# A nanobody against a Frankiaceae Panacea domain protein

The target is the antitoxin SocA-like Panacea domain-containing protein from Frankiaceae.

Target sequence: MDEHDRIVTESLLRDDLDVQPDEAKFAELLLLVAEELADDPYGGATKANKVLYFAEFAHVRETGLPITGVRYRKLERGPAPRHLRAIRDHLIDNGDAVLIKERVLGYEQHRLRPTRPARRELFSATELKAVQDAVNLLRGHTNADASERSHREPGWQLVNDGEDIPYVAALLPQHQPQPSPRMMDRLRQIGEEYARRERPAP

Starting nanobody, numbered sequentially along the chain: QVQLQESGGGLVQPGGSLRLSCAASGSNIILLTMGWYRQPPGKQREWVATIAIFGRISYADSVKGRFAISRDNAKNTVYLQMNDLKPEDTAVYYCNAARLRRRSWGQGTQVTVSS

A model of the two together, with the target as the first chain:
């Protein structure tokens, strides 16, 4: 990555820190994804998290903007949205969804089942396309297959475990050599800075 | 804040070509994801093509092979070359600039494909 690309990337990382999550829109996105995964035997929470991640980051890649701007963490089983449990539980408490415990290939999974249709009118055509493309990408794949696909994403490779994956990663060149060690260190520093802004005071 | 002005629309017969231009001011397009969207009569605005900050180009399936997006950084301008135009390409075409948390739209330019 040359000097110009580094300067542009650092500017983008500063903007990434200021992306404001829309948690109300995310709750509706969660219902939409749950609807789209209803007949997928592997459509539990783990796959839903990956669909959400791929949709958000694909929307940035295709349009320059996320769908909701919610932060996604790098976890062992793949990327997962922050505050997912609280938002999911709110939907359940409001009677908009139920959580169903299932067994698939000997493993337990938790499926979110909407009790009402997702309000598709809250999403633009490009946002709906990003969701559908992510669902199709992972349709019928096991949780292991879905995790492996997320691990090939540039944003996954650029951060430490437990850190937020910056949306700017969707904008980085995918056909070019990996970012330099200095750029990788800078991305880690930004992720740590964001994590400190999210931590409650001791 | 970036301002965008489209031009180059018009009436064309099926199979014809048009070149749309989007002149930007207030920001350098090299710092922006630039794109073309269209709104067909009675339909929602739909994505057509994008050129990302580092030059990645993407197209909607319906226009692949017929449309080409490009940019001229020196003129701060993005183009959409539209070839082999079809009646279903009739729409108002909008230029878009986006960067993570902000987007700007042009006023649009009408493209009509009719015999």
């Amino acid at each position: 990555m040359d000097e110009h690309d580094r300067i542009v990337t650092e500017s983008l990382l500063r903007d990434d820190l200021d992306v404001q999550p829309d948690e109300a829109k995310f709750a509706e996105l969660l219902l939409l994804v749950a609807e789209e995964l209803a007949d997928d035997p592997y459509g539990g929470a783990t796959k839903a998290n990956k669909v959400l991640y791929f949709a958000e980051f694909a929307h940035v890649r295709e349009t320059g903007l996320p769908i909701t701007g919610v932060r996604y963490r790098k976890l062992e089983r793949g990327p997962a949205p922050r505050h997912l449990r609280a938002i999911r539980d709110h939907l359940i408490d409001n009677g908009d969804a139920v959580l169903i415990k299932e067994r698939v290939l000997g493993y337990e999974q938790h499926r979110l089942r909407p009790t009402r249709p997702a309000r598709r009118e809250l999403f633009s055509a490009t946002e709906l396309k990003a969701v559908q493309d992510a669902v199709n990408l992972l349709r019928g794949h096991t949780n292991a297959d879905a995790s492996e696909r997320s691990h090939r994403e540039p944003g996954w490779q650029l951060v430490n475990d437990g850190e937020d994956i910056p949306y700017v990663a969707a904008l980085l060149p995918q056909h070019q050599p990996q970012p330099s060690p200095r750029m990788m260190d800078r991305l880690r520093q930004i992720g740590e800075e964001y994590a400190r802004r999210e931590r409650p005071a001791p | 804040q970036v301002q965008l002005q489209e031009s180059g629309g018009g009436l064309v017969q099926p199979g014809g070509s048009l070149r749309l231009s989007c002149a930007a001011s207030g920001s350098n397009i090299i710092l922006l994801t630039m794109g073309w969207y269209r709104q067909p009569p009675g339909k929602q605005r739909e994505w057509v093509a994008t050129i990302a900050i580092f030059g990645r180009i993407s197209y909607a399936d319906s226009v692949k092979g017929r449309f080409a997006i490009s940019r001229d950084n020196a003129k701060n301008t993005v183009y959409l070359q539209m070839n082999d135009l079809k009646p279903e390409d009739t729409a108002v075409y909008y230029c878009n600039a986006a960067r993570l948390r902000r987007r700007s739209w042009g006023q649009g330019t009408q493209v009509t494909v009719s015999s």

All structures and binding effects described here are predicted by computation, and none has been measured experimentally.

## Loops facing target V8–V19 and R61–L65

The first candidate carries L31Y in CDR1, I53V in CDR2 and R101H in CDR3. Originally, L31 rests on target V8, I53 on target L12, and R101 on target D18 and V19. Predicted binding is reduced. Y31 adds target S11 and H101 adds target D15, but binder L100 loses target L12. That lost hydrophobic contact may matter, though no single mutation can be blamed.

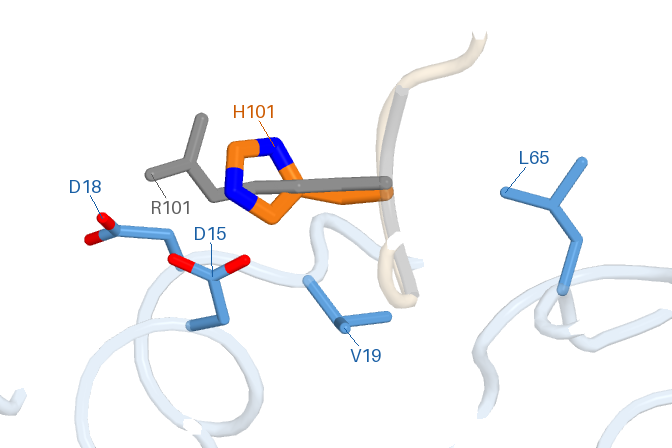
R101H beside target D15, D18 and V19, with the old side chain gray, the new one orange and target residues blue. These views use one predicted model apiece and draw its polar contacts as dashes; the text goes by what most predictions agree on, which may be fewer bonds.

Next come T33Y in CDR1 and T50Y and S58R in CDR2. T33 lies against target T63 and G64, while T50 and S58 hydrogen-bond to target E62. The result is a large predicted loss. No reliable binding geometry emerges, perhaps because tyrosines cannot fit where threonines approach the target closely.

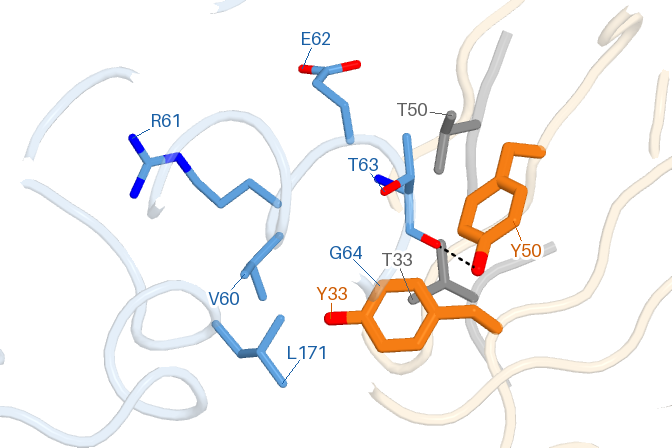
T33Y and T50Y near target E62, T63 and G64.

Another candidate combines T33V, I53L and R56E. T33 meets target T63 and G64, I53 meets target L12, and CDR2 residue R56 lies against target R61 while forming a salt bridge with target E62. It is a much poorer predicted binder. Its placement is uncertain, but a glutamate facing target E62 could turn attraction into repulsion.

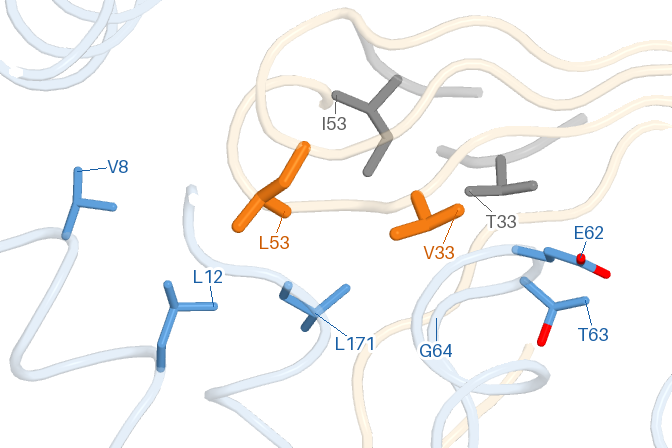
T33V and I53L with target L12, T63 and G64.

## CDR3 and the target surface around G64

A98Y enlarges a residue lying against target G64 and L65, and R99L replaces one that hydrogen-bonds to target S11, touches L12 and pairs with D15. The combination is computed to be strongly unfavorable. The complex cannot be modelled with confidence; crowding by tyrosine and leucine's lack of polar bonds are both plausible causes.

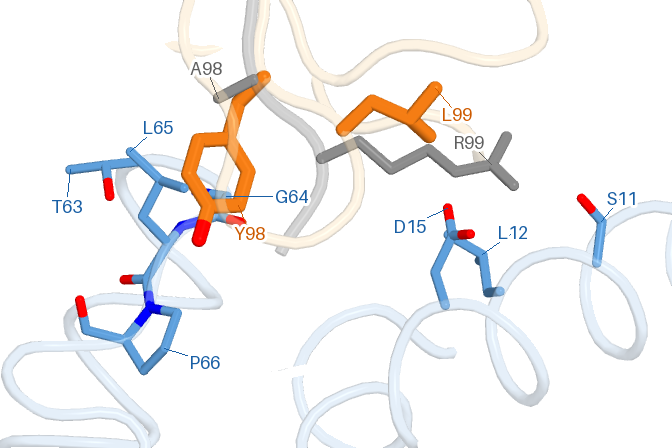
A98Y and R99L, overlaid on the earlier pose, near target S11, D15 and L65.

L100P alters a leucine nestled among target L12, D15, D16, Y167 and L171, its backbone hydrogen-bonded to that of target G64. Predicted binding is greatly reduced, and no dependable arrangement is found. Proline has less reach, restricts the backbone and lacks an amide hydrogen, so it could disrupt both packing and hydrogen bonding.

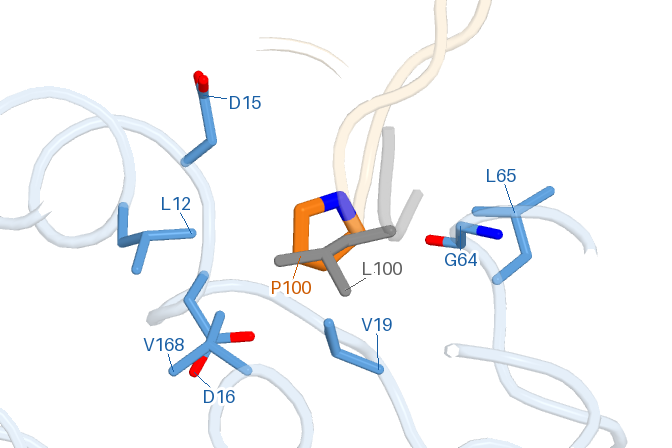
L100P among target L12, D15, D16 and G64.

L100M changes the same leucine, together with S58P, at a hydrogen bond to target E62, and N96L, at a CDR3 position without persistent target contact. This candidate is expected to be a much weaker binder. Its contacts are unresolved, and methionine's flexibility cannot be separated from possible distortion of the binder by the other mutations.

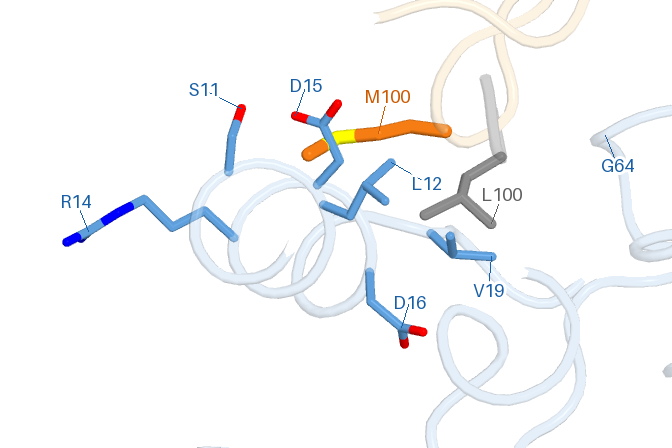
L100M, overlaid on the earlier pose, near target L12, D15 and D16.

I29S, at a CDR1 position with no lasting target contact, comes with T33N beside target T63 and G64 and S58N beside target E62. A large predicted loss follows. With no trustworthy model of the complex, the cause remains open.

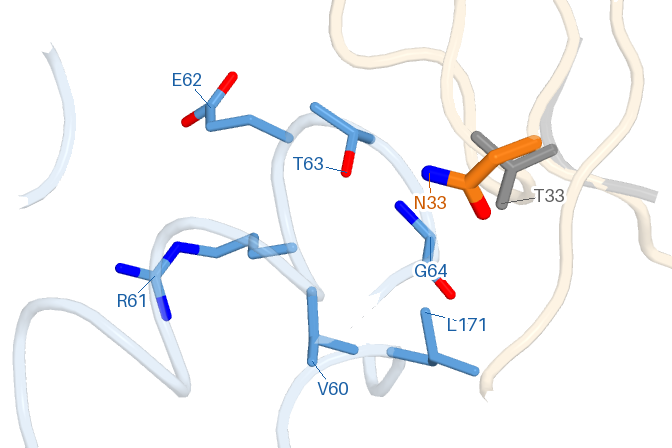
T33N near target T63, G64 and L171.

L100F puts an aromatic ring where leucine reaches target L12, Y167 and L171. The mutation is computed to be highly unfavorable. F100 keeps the backbone bond to target G64 but trades target L171 for V168. The binder shifts, and its R56 loses the salt bridge to target E62, suggesting that the ring fits only by displacing the nanobody.

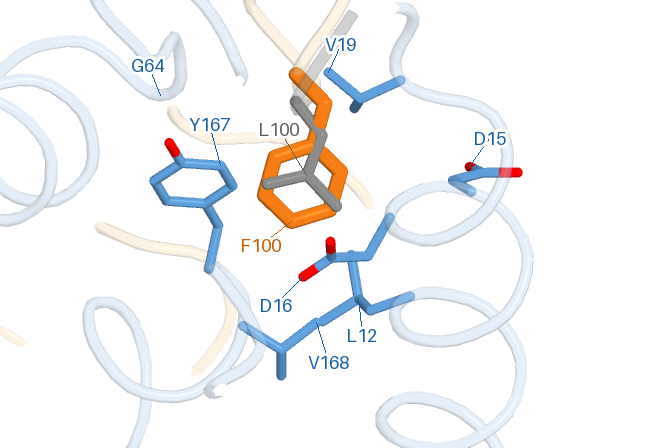
L100F among target L12, Y167 and V168.

## Contacts with target T63, G64 and L65

T33V and R103E are made on the starting sequence, which is still the working design. T33 contacts target T63 and G64, and CDR3 residue R103 contacts target L65. Predicted binding is improved, and both mutations enter the working design. The new residues keep those partners, although binder R56 loses its salt bridge and binder R99 its bond to the backbone of target S11. The contacts do not explain the gain; valine may simply offer a more hydrophobic surface of similar size.

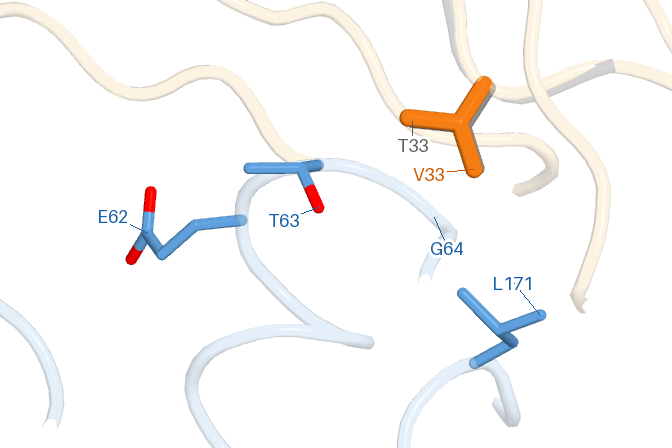
T33V beside target T63, G64 and L171.

V33T and E103R restore the original residues against target T63, G64 and L65, accompanied by N28S, in CDR1 and without stable target contact. This is a poorer predicted binder. The mutated positions show no change in contacts, but the result supports the V33 and E103 pair without isolating either.

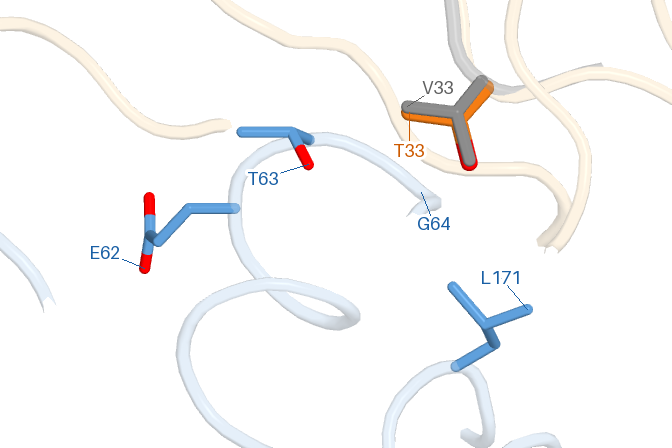
V33T beside target T63, G64 and L171.

## The target helix from V8 to D18

L31Y and R101H return, now with R99K. L31 touches target V8; R99 touches target L12 and bonds to S11 and D15; R101 touches target V19 and forms a salt bridge with D18. There is a predicted gain, and all three join the working design. Y31 adds target S11, K99 preserves the polar bonds while resting against target S11 and D15, and H101 gives up its salt bridge but reaches target D15. Since Y31 and H101 also appeared in the first candidate, their value may depend on their neighbours.

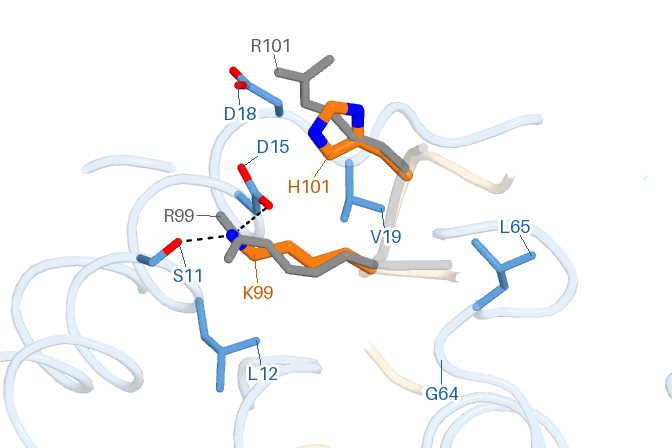
R99K and R101H along target S11, D15, D18 and V19.

K99R and R102W change CDR3 residues that both form salt bridges with target D15. Predicted binding is sharply reduced, leaving no credible placement. Arginine at binder position 99 was compatible with earlier complexes, so suspicion falls more on the bulky, uncharged tryptophan.

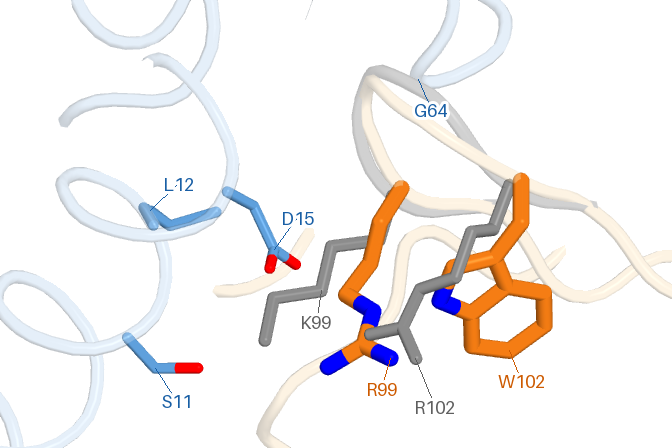
K99R and R102W, overlaid on the earlier pose, near target S11 and D15.

I53V, now alone, shortens the CDR2 side chain that meets target L12. It is computed to be favorable and is kept in the working design. V53 touches both target V8 and L12, while binder I30 loses target V8. The smaller side chain probably lets CDR2 settle against this hydrophobic helix face.

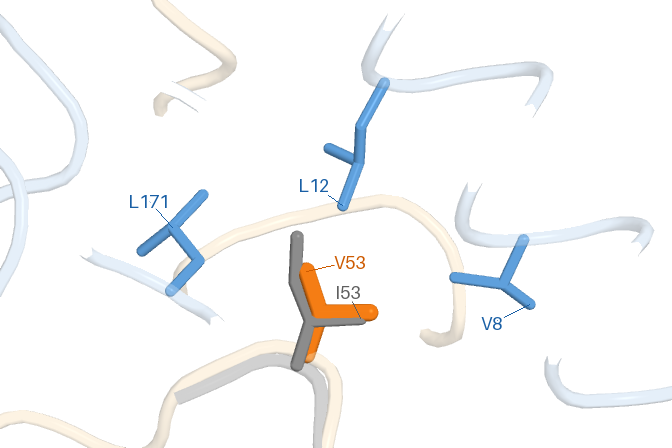
I53V beside target V8 and L12.

## Around target R61, D15 and L171–P173

Y31N, V33W and R102N come together. Y31 covers target V8 and S11, V33 meets target T63, G64 and L171, and R102 pairs with target D15. The candidate is expected to be a weaker binder. W33 gains hydrogen bonds to the backbone of target V60 and R61, but the asparagines only graze the target. Binder F54 also exchanges target L172 and P173 for L171. Lost packing and the missing salt bridge may outweigh the new bonds.

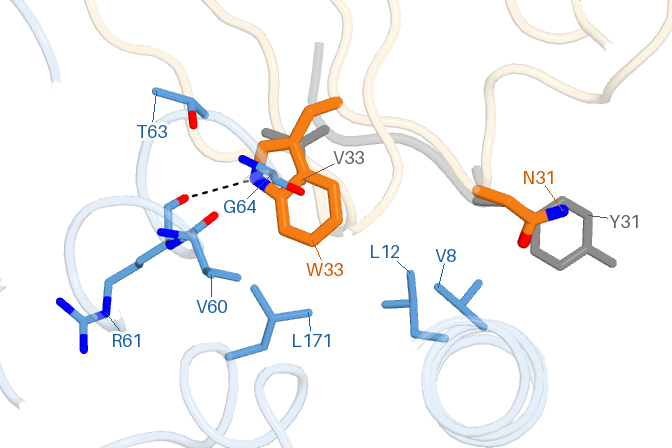
V33W and Y31N with target V8, V60, R61 and L171.

R56H replaces the arginine lying against the like-charged target R61, and E103R reverses the charge beside target L65. The predicted loss is large. H56 has no sustained target contact, R103 still meets target L65, and binder H101 loses a hydrogen bond to target D15. Packing by R56 may be worth the repulsion, or glutamate may be preferable at position 103.

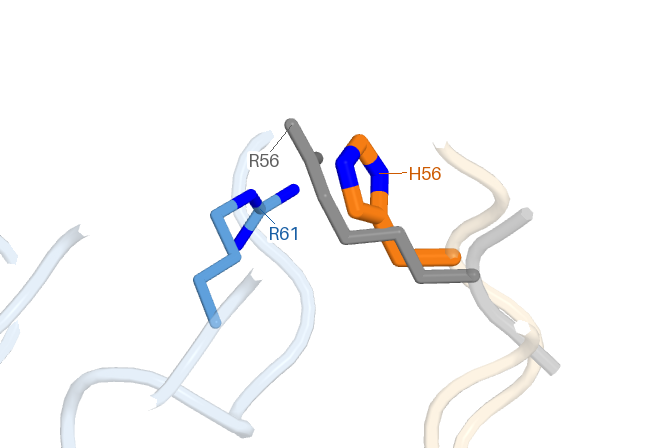
R56H beside target R61.

N96I changes a residue that just brushes target T63, and R102M replaces a salt-bridge partner of target D15. This is a far poorer predicted binder, with no well-defined complex. Every candidate removing R102 has lost ground, which suggests its charge matters, although it never changes alone.

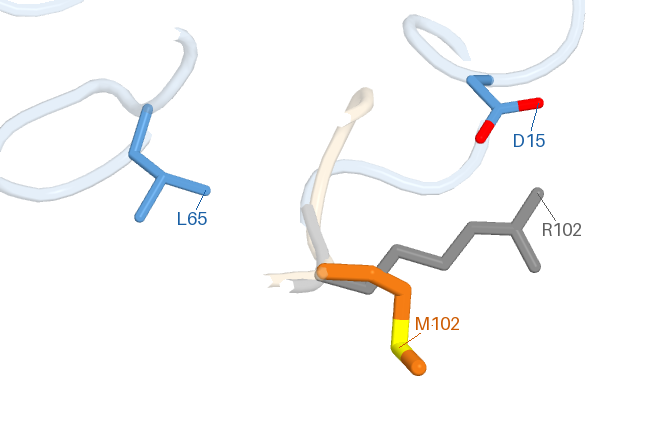
R102M, overlaid on the earlier pose, near target D15 and L65.

In CDR2, F54I replaces a ring lying among target D5, V8, L172 and P173, while R56F replaces the arginine beside target R61. Predicted binding is greatly reduced. The new contacts are uncertain, but isoleucine may be unable to span that patch, and phenylalanine may suit the charged surroundings of position 56 poorly.

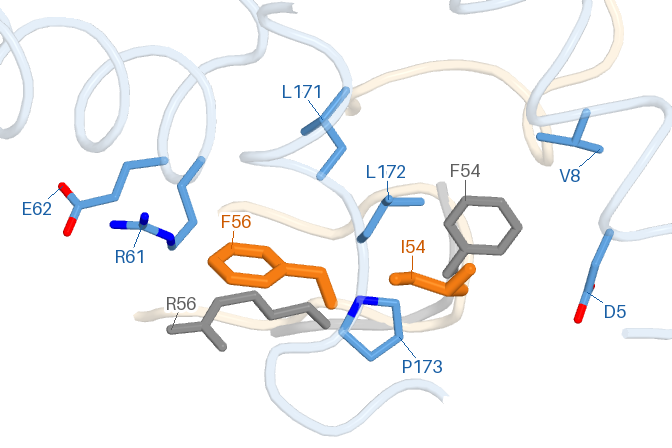
F54I and R56F with target V8, R61, L172 and P173.

## What the target wants from a binder

The best design carries L31Y, T33V, I53V, R99K, R101H and R103E. It is a far better predicted binder than the start, and its interface is modelled with confidence.

Its sequence: QVQLQESGGGLVQPGGSLRLSCAASGSNIIYLVMGWYRQPPGKQREWVATIAVFGRISYADSVKGRFAISRDNAKNTVYLQMNDLKPEDTAVYYCNAAKLHRESWGQGTQVTVSS

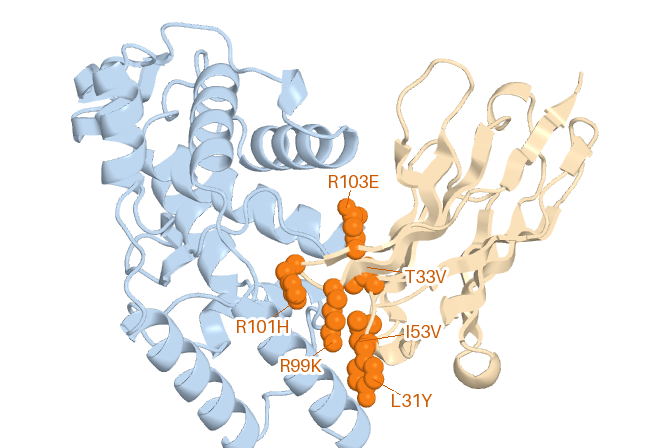
The whole complex, with the target pale blue, the binder pale orange and side chains that differ from the start as orange spheres.

The predictions favor closely fitted hydrophobic residues on the binder: V33 against target T63, G64 and L171, V53 against target V8 and L12, and F54 reaching target L172 and P173. Binder L100 meets target Y167 and L171 while bonding to the backbone of target G64. Of these preferences, only V53 and L100 rest on single mutations.

Around this core, they favor binder K99, H101 and R102 as polar partners for target D15, a small hydrogen-bonding T50 at target E62, and Y31 across target V8 and S11. Binder R56 beside target R61 and E103 beside target L65 also appear worth keeping.

They disfavor proline or phenylalanine at binder position 100, along with combinations that put aromatic bulk at positions 33, 50 or 98, replace F54 or R56, or remove the positive charges facing target D15.